Researcher: The target is subunit IIB of a PTS sugar transporter from Bacillota: MRIMLVCAGGMSTSILVLKMQEACKKQNIKNEIWAIDYCSIKRYVGKVDIVLIAPQIANYISDIQHIMKKETKVYKIEEQAYGLMNGEKILESAMKKYEMEKDCE

The starting binder is a nanobody: QVQLQESGGGLVQAGGSLRLSCAASGNLSNLVIMGWYRQAPGKERELVAGILIDGRTYYADSVKGRFTISRDNAKNTVYLQMNSLKPEDTAVYYCAVLERRNGVVFIPDPYWGQGTQVTVSS

Co-folded model of the target and the binder:
Amino acid sequence: MRIMLVCAGGMSTSILVLKMQEACKKQNIKNEIWAIDYCSIKRYVGKVDIVLIAPQIANYISDIQHIMKKETKVYKIEEQAYGLMNGEKILESAMKKYEMEKDCE
Amino acid sequence: QVQLQESGGGLVQAGGSLRLSCAASGNLSNLVIMGWYRQAPGKERELVAGILIDGRTYYADSVKGRFTISRDNAKNTVYLQMNSLKPEDTAVYYCAVLERRNGVVFIPDPYWGQGTQVTVSS
């Protein structure tokens, strides 16, 4: 899957991307994971399966969903997992939600 | 465009210590993270430790409490102090630099050093 993290700017999501990639390696799961600032989001329309939004910009969820393709899933990162930089939990939560919503669609 | 020079590997007995160093040069304007990965025979390269340009650090669970990453900003050099070494730490250790591509996107696809062998005998 193609998983994109979106933030307002800064270094915190880079650690999350690395930890999420390591979790994929441990589970033998092949995902493409990267991070961008919100200002670049239009460059990635049609190129992403899951968008994960940093809690600090959660108020943009509706705007992001409007910009993205209908089939792109947009989720907020849980504040506790974000604050702890728990990339494994963030990855597992996102994949679980995706599989549940994909099955209903 | 980034060049990495590693040193400090070697043979050590279990319970011993080694200090790895890695000097980075070239165009570092998009640098986000300097760090260390390792690759044991027959396994994939795995993340060991990293330090963000703002000084925050992170460690793989397998090395927490035993390994310490640090950086000398003036020299663009990162160090890995490895204490209480175990035979399972035996691997080639690679220095890694991670950057933002074109100033925009962070992709976890490092520039790699040449690697330095660490061997821990029991």

Where does it sit?

Modeller: Along the target's helical stretch from Met11 to Lys25, with CDR3 reaching the strand around the target's Trp34 and Ala35. Numbering is sequential along each chain, not an antibody scheme. All structures and binding effects here are computed predictions, not measurements.

Researcher: In CDR3, Phe106 rests on the target's Ser14, Val17 and Leu18 and pairs backbones with Ala35, while Pro108 touches Val17 and Gln21. How does affinity respond to phenylalanine 106 to methionine with proline 108 to tyrosine?

Modeller: Predicted affinity falls sharply, and no reliable pose emerges. Losing the aromatic ring or the proline's rigidity could each explain it.

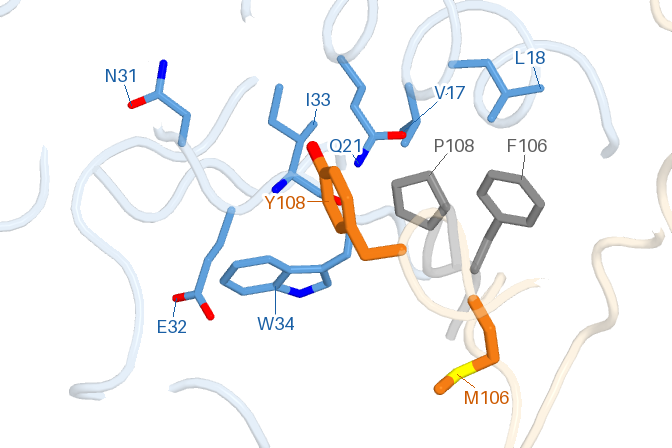
Met106 and Tyr108 overlaid on the earlier pose near target Val17, Leu18 and Gln21, with old side chains gray, new ones orange and target residues blue. Dashes in these pictures mark polar contacts in a single prediction; the text goes by what most predictions agree on, which may be fewer bonds.

Researcher: CDR2's Tyr58 lies against the target's Ile15 and Lys19. Should I prioritize tyrosine 58 to phenylalanine?

Modeller: Yes, predicted binding rises greatly, and this becomes the working design. Phe58 keeps both contacts and adds the target's Leu18. Without its hydroxyl, the ring probably settles more easily onto this nonpolar patch.

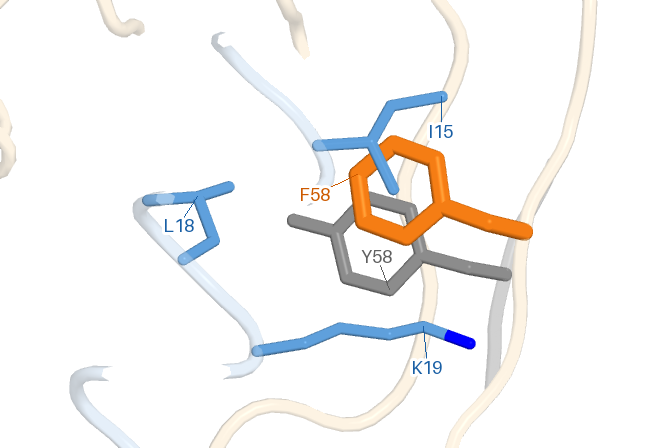
Tyrosine 58 to phenylalanine, with target Ile15, Leu18 and Lys19.

Researcher: CDR2's Arg56 hydrogen-bonds to the target's Ser12. Would binding be better or worse after arginine 56 to lysine plus phenylalanine 106 to glutamine, at the ring covering Val17 and Leu18?

Modeller: Far worse, the prediction says, with no dependable placement. Lysine keeps the charge, so I suspect the polar glutamine facing hydrophobic residues, though neither change is isolated.

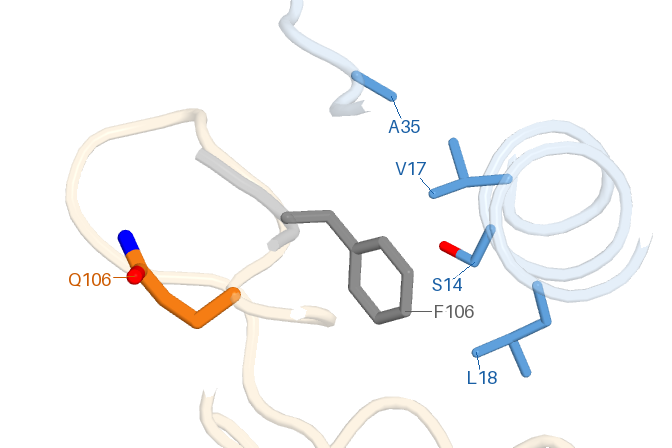
Phenylalanine 106 to glutamine, with target Ser14, Val17, Leu18 and Ala35.

Researcher: CDR3's Val105 touches the target's Trp34 and Ile36, and Pro108 sits on Val17 and Gln21. Would I regret ordering valine 105 to methionine with proline 108 to aspartate?

Modeller: Probably; predicted binding gets much worse and the pose becomes uncertain. A charge beside the target's Val17 may be costly, or methionine may fit poorly.

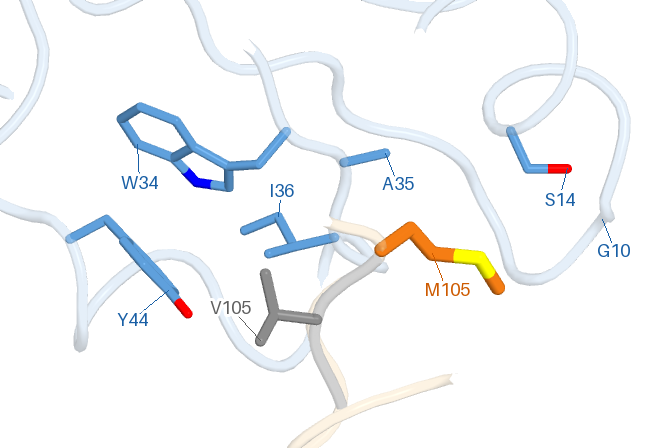
Valine 105 to methionine, overlaid on the earlier pose near target Trp34 and Ile36.

Researcher: CDR1's Val32 grazes the target's Met11 and Ser14, and CDR3's Leu98 meets Leu18. Does valine 32 to leucine with leucine 98 to phenylalanine improve on the working design?

Modeller: Yes, predicted binding improves, and both changes carry forward. Leu32 now packs against Met11, and Phe98 stays on Leu18. The binder's Val104 gains packing and a backbone hydrogen bond with the target's Asp37, while Pro108 replaces Val105 against Trp34. The larger side chains may fill the interface better, but they share the credit.

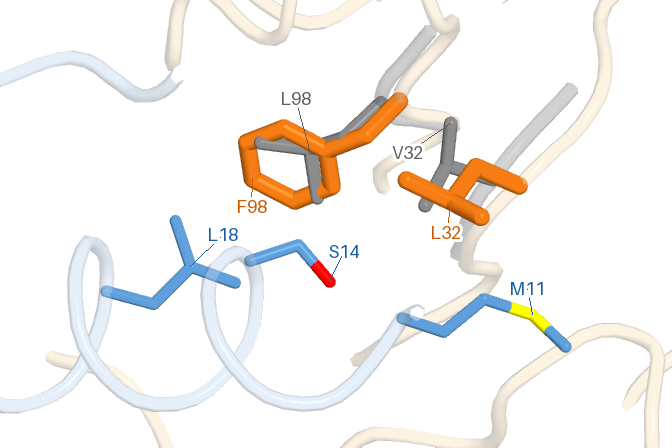
Valine 32 to leucine and leucine 98 to phenylalanine, with target Met11, Ser14 and Leu18.

Researcher: CDR2's Tyr59 only brushes the target's Lys19, whereas Phe106 touches both helix and strand. Does tyrosine 59 to phenylalanine with phenylalanine 106 to proline weaken or strengthen the grip?

Modeller: It greatly weakens the predicted grip, leaving no trustworthy pose. Proline is the likelier cause, since it removes both the aromatic ring and the backbone NH available for pairing with the target's Ala35.

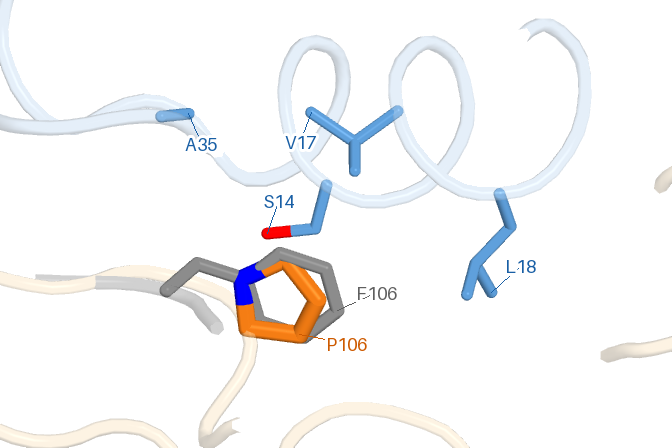
Phenylalanine 106 to proline, with target Ser14, Val17, Leu18 and Ala35.

Researcher: The binder's Ile33, in CDR1, lightly touches the target's Ser14 and Leu18, and Phe98 leans on Leu18. Describe the effect of isoleucine 33 to valine with phenylalanine 98 to glycine.

Modeller: Predicted affinity drops steeply, and the binder's position is unresolved. Both side chains shrink, plausibly leaving a hollow over Leu18.

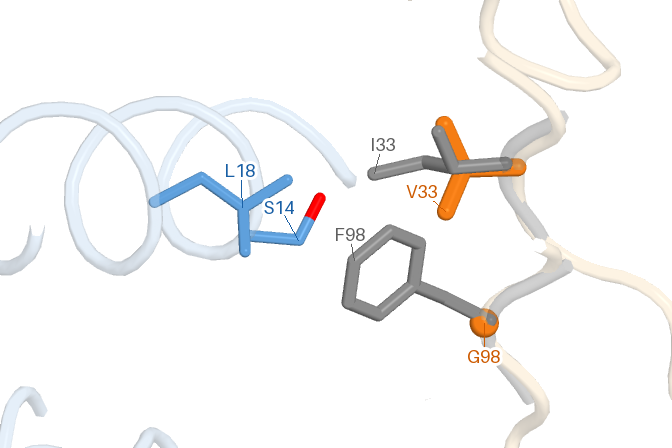
Val33 and Gly98 overlaid on the earlier pose, with target Ser14 and Leu18.

Researcher: CDR3's Arg100 hydrogen-bonds to the backbone of the target's Gly9. Does arginine 100 to leucine deserve priority?

Modeller: Not particularly; predicted binding is about unchanged, so Arg100 stays. Leucine makes no lasting target contact, which suggests that the hydrogen bond adds little here, perhaps because water competes for it.

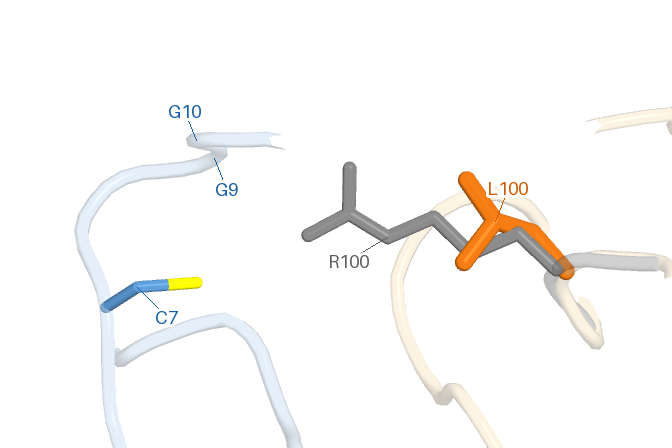
Arginine 100 to leucine, with target Cys7, Gly9 and Gly10.

Researcher: Pro108 nestles among the target's Val17, Gln21 and Trp34. Is binding better or worse after proline 108 to valine?

Modeller: Much worse, as modelled. Val108 makes no stable contact, and the binder's Val104 and Val105 lose the target's Asp37 and Ile36. The binder's Ile107 moves onto Val17 and Leu18, and its Lys64 nears the like-charged target Lys19. Valine is also nonpolar, so proline probably matters for shaping the loop.

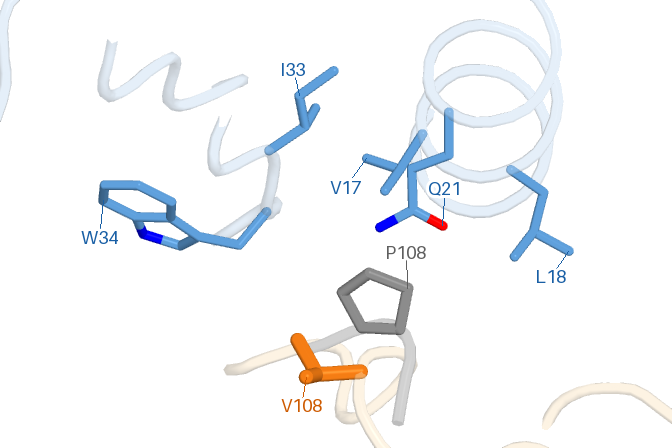
Proline 108 to valine, with target Val17, Gln21 and Trp34.

Researcher: Would I regret isoleucine 33 to leucine, at that light contact with the target's Ser14 and Leu18, together with proline 108 to glycine, beside Val17, Gln21 and Trp34?

Modeller: Probably; predicted binding gets worse. Leu33 packs against Leu18, but Gly108 only skims Leu18 and Gln21. The binder's Ile107 gains a hydrogen bond to Gln21, Val104 stops packing on the target's Asp37, and Lys64 again approaches the target's Lys19. A loosened loop would fit, though the changes aren't separated.

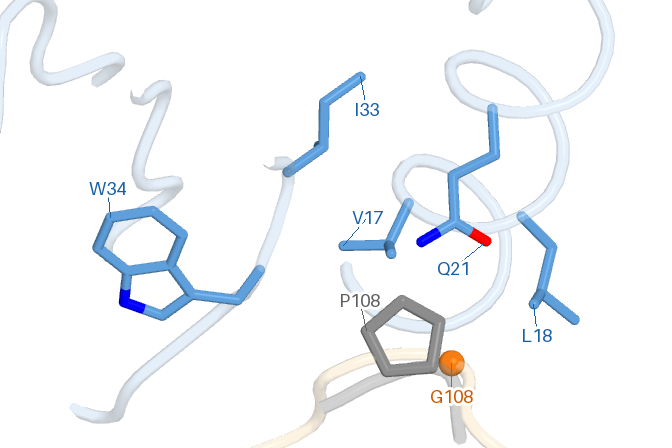
Proline 108 to glycine, with target Val17, Leu18, Gln21 and Trp34.

Researcher: CDR2's Leu52 covers the target's Met11 and Ile15, and Tyr59 hardly reaches Lys19. Does leucine 52 to valine with tyrosine 59 to asparagine improve binding?

Modeller: No, predicted binding is on a par, and neither change is kept. Val52 retains both contacts and Asn59 remains marginal. A smaller branched side chain seems sufficient at 52.

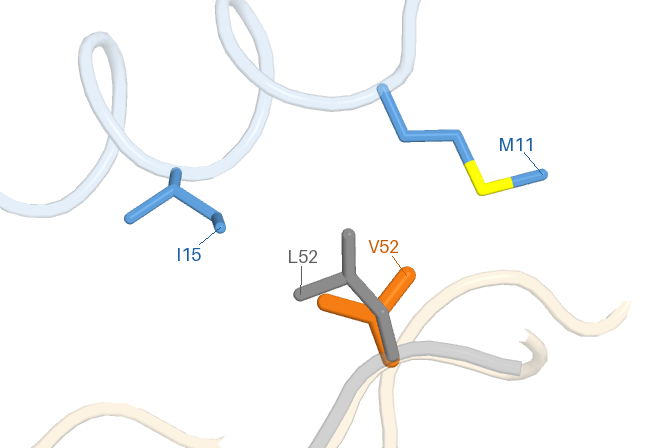
Leucine 52 to valine, with target Met11 and Ile15.

Researcher: Arg100 bonds to the target's Gly9, and Val105 rests on Ile36. What do arginine 100 to isoleucine and valine 105 to serine do to the grip?

Modeller: They weaken it severely in the prediction, and no convincing pose remains. Since leucine is tolerated at 100, I suspect serine's loss of nonpolar contact, although isoleucine's branching could also disturb the loop.

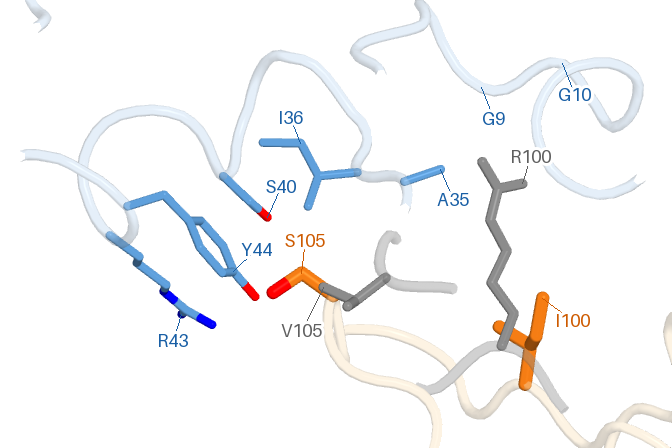
Ile100 and Ser105 overlaid on the earlier pose, with target Gly9, Gly10 and Ile36.

Researcher: Describe the effect on affinity of arginine 56 to isoleucine, at the hydrogen bond to the target's Ser12.

Modeller: Predicted affinity holds steady, and the working design keeps Arg56. Isoleucine gives up the bond and just grazes the target's Ile15, so that bond appears dispensable.

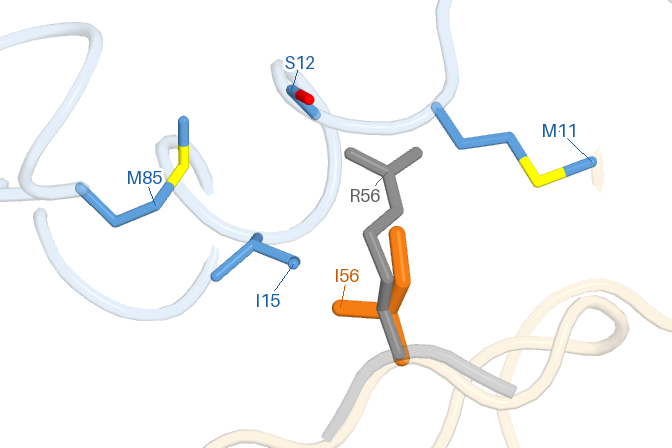
Arginine 56 to isoleucine, with target Met11, Ser12 and Ile15.

Researcher: Leu52 sits on the target's Met11 and Ile15, and Phe98 on Leu18. Should I prioritize leucine 52 to alanine with phenylalanine 98 to leucine?

Modeller: No, predicted binding falls. Ala52 scarcely reaches Met11, while Leu98 still meets Leu18. Despite some new packing nearby, the binder's Val104 loses the target's Asp37, and Pro108 hands Trp34 back to Val105. Alanine may be too small, and Phe98 may help position CDR3.

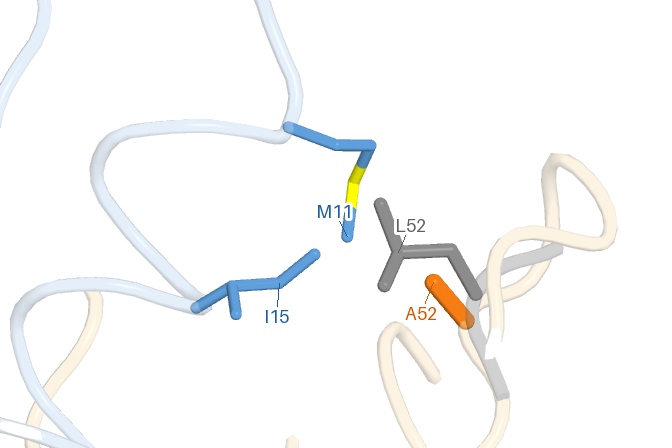
Leucine 52 to alanine, with target Met11 and Ile15.

Researcher: CDR2's Asp54 lies against the target's Met11. Better or worse after aspartate 54 to serine?

Modeller: Neither; binding is expected to be similar, so Asp54 remains. Serine makes only slight contact with Met11, while the binder's Arg56 gains packing on the target's Ile15. The charge at 54 seems unimportant.

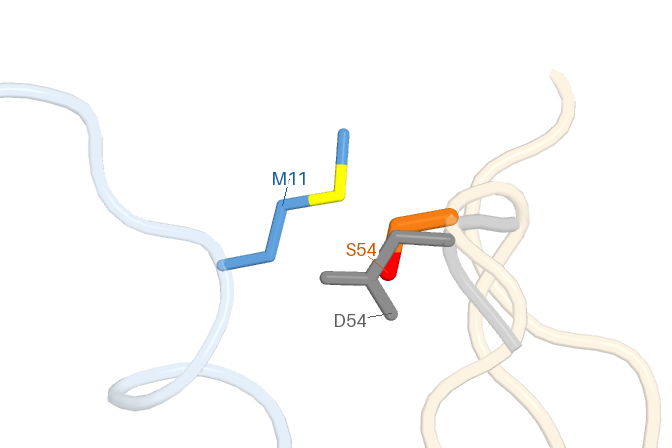
Aspartate 54 to serine, with target Met11.

Researcher: CDR1's Leu31 has no consistent target contact. Val104 touches the target's Asp37 and Cys39 and bonds to Asp37's backbone. Would I regret leucine 31 to valine with valine 104 to glycine?

Modeller: No, predicted binding improves, and both join the working design. Val31 still makes no steady contact. Gly104 touches only lightly and Val105 leaves the target's Ile36, but the binder's Gly103 now hydrogen-bonds to Asp37's backbone and to Ser40. Glycine may let the loop tip reposition, though a contribution from Val31 can't be excluded.

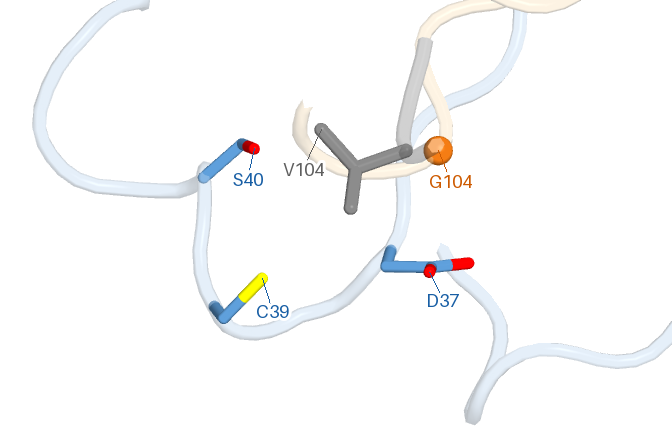
Valine 104 to glycine, with target Asp37, Cys39 and Ser40.

Researcher: Phe98 still lies on the target's Leu18. Compared with the working design, does phenylalanine 98 to valine bind better?

Modeller: No, predicted binding declines sharply, without a credible pose. Leucine and phenylalanine both reach Leu18, so valine is probably too short.

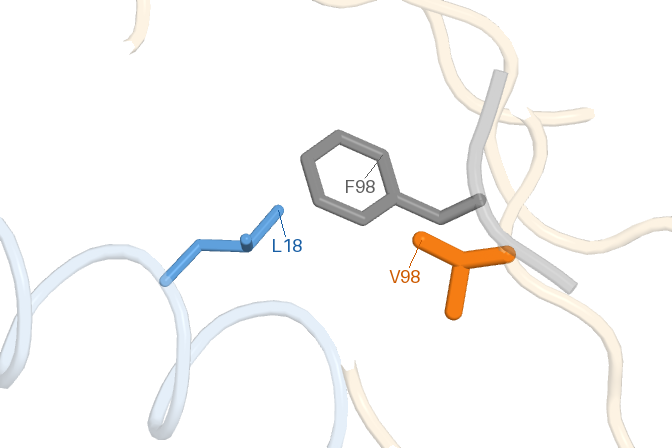
Phenylalanine 98 to valine, with target Leu18.

Researcher: The binder's Ile33 contacts the target's Ser14, and Gly103 bonds to Asp37 and Ser40. Does isoleucine 33 to phenylalanine with glycine 103 to tyrosine weaken or strengthen the grip?

Modeller: The modelled grip is far weaker, and the placement is unreliable. Either ring could crowd the interface, and tyrosine may disfavor a turn that glycine allows.

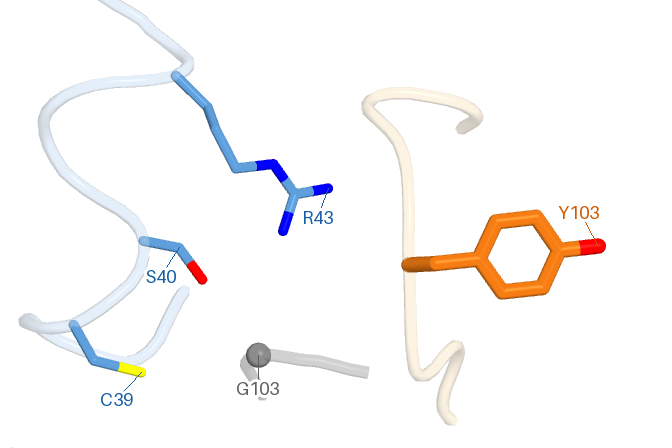
Glycine 103 to tyrosine, overlaid on the earlier pose near target Cys39, Ser40 and Arg43.

Researcher: CDR2's Ile53 touches the target's Met11, and Arg56 bonds to Ser12. Describe the effect of isoleucine 53 to tryptophan with arginine 56 to serine.

Modeller: Predicted affinity falls a long way. Trp53 stays on Met11, but Ser56 loses contact. The binder's Arg100 also loses its bonds to the target's Gly9 and Gly10, and Gly103 its bond to Asp37. Since Arg56 is replaceable by isoleucine, the bulky tryptophan may be displacing the binder, though serine could contribute.

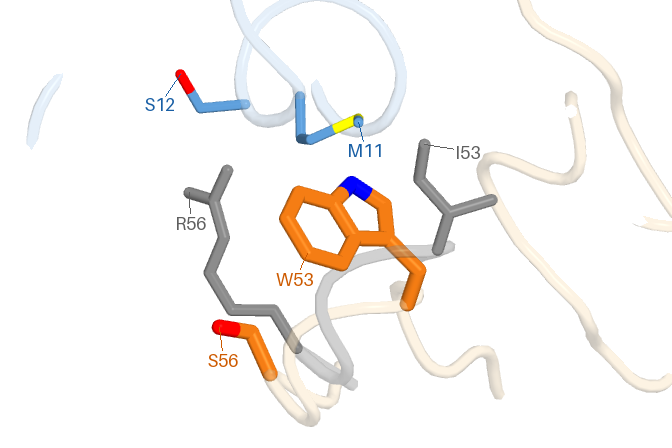
Isoleucine 53 to tryptophan and arginine 56 to serine, with target Met11 and Ser12.

Researcher: Which design is best overall?

Modeller: The one carrying Val31, Leu32, Phe58, Phe98 and Gly104. It is predicted to bind far better than the start, with a confidently modelled interface.

Its sequence is: QVQLQESGGGLVQAGGSLRLSCAASGNLSNVLIMGWYRQAPGKERELVAGILIDGRTFYADSVKGRFTISRDNAKNTVYLQMNSLKPEDTAVYYCAVFERRNGGVFIPDPYWGQGTQVTVSS

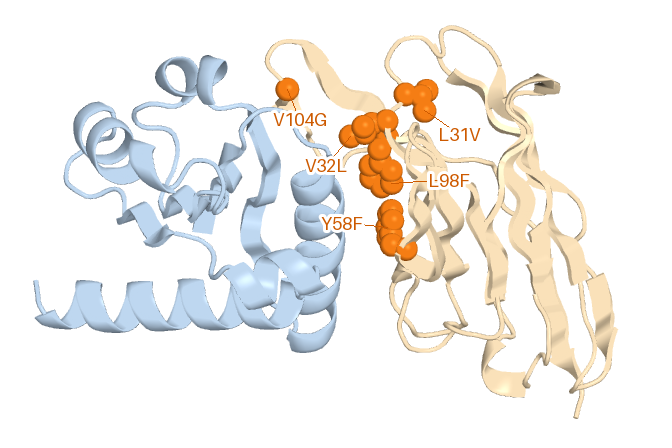
The whole final complex, with the target pale blue, the binder pale orange and the changed side chains as orange spheres.

Researcher: What does this target want from a binder?

Modeller: The predictions favor nonpolar cover along its helix. The target's Met11 and Ile15 suit medium aliphatic side chains at binder positions 32, 52 and 53. Its Leu18 suits phenylalanine at 58, 98 and 106, with the clearest gain coming from dropping the hydroxyl at 58.

They also favor a CDR3 shaped to meet the target's strand: Pro108 against Val17, Gln21 and Trp34, Phe106 pairing with Ala35, and glycines at 103 and 104 beside Asp37. Binder positions 54, 56, 59 and 100 tolerate some substitution.

Avoid replacing Pro108 or shortening 98 to valine. On the evidence of paired changes only, also avoid replacing Phe106 or Val105, trimming 52 to alanine, or putting large rings at 33, 53 or 103.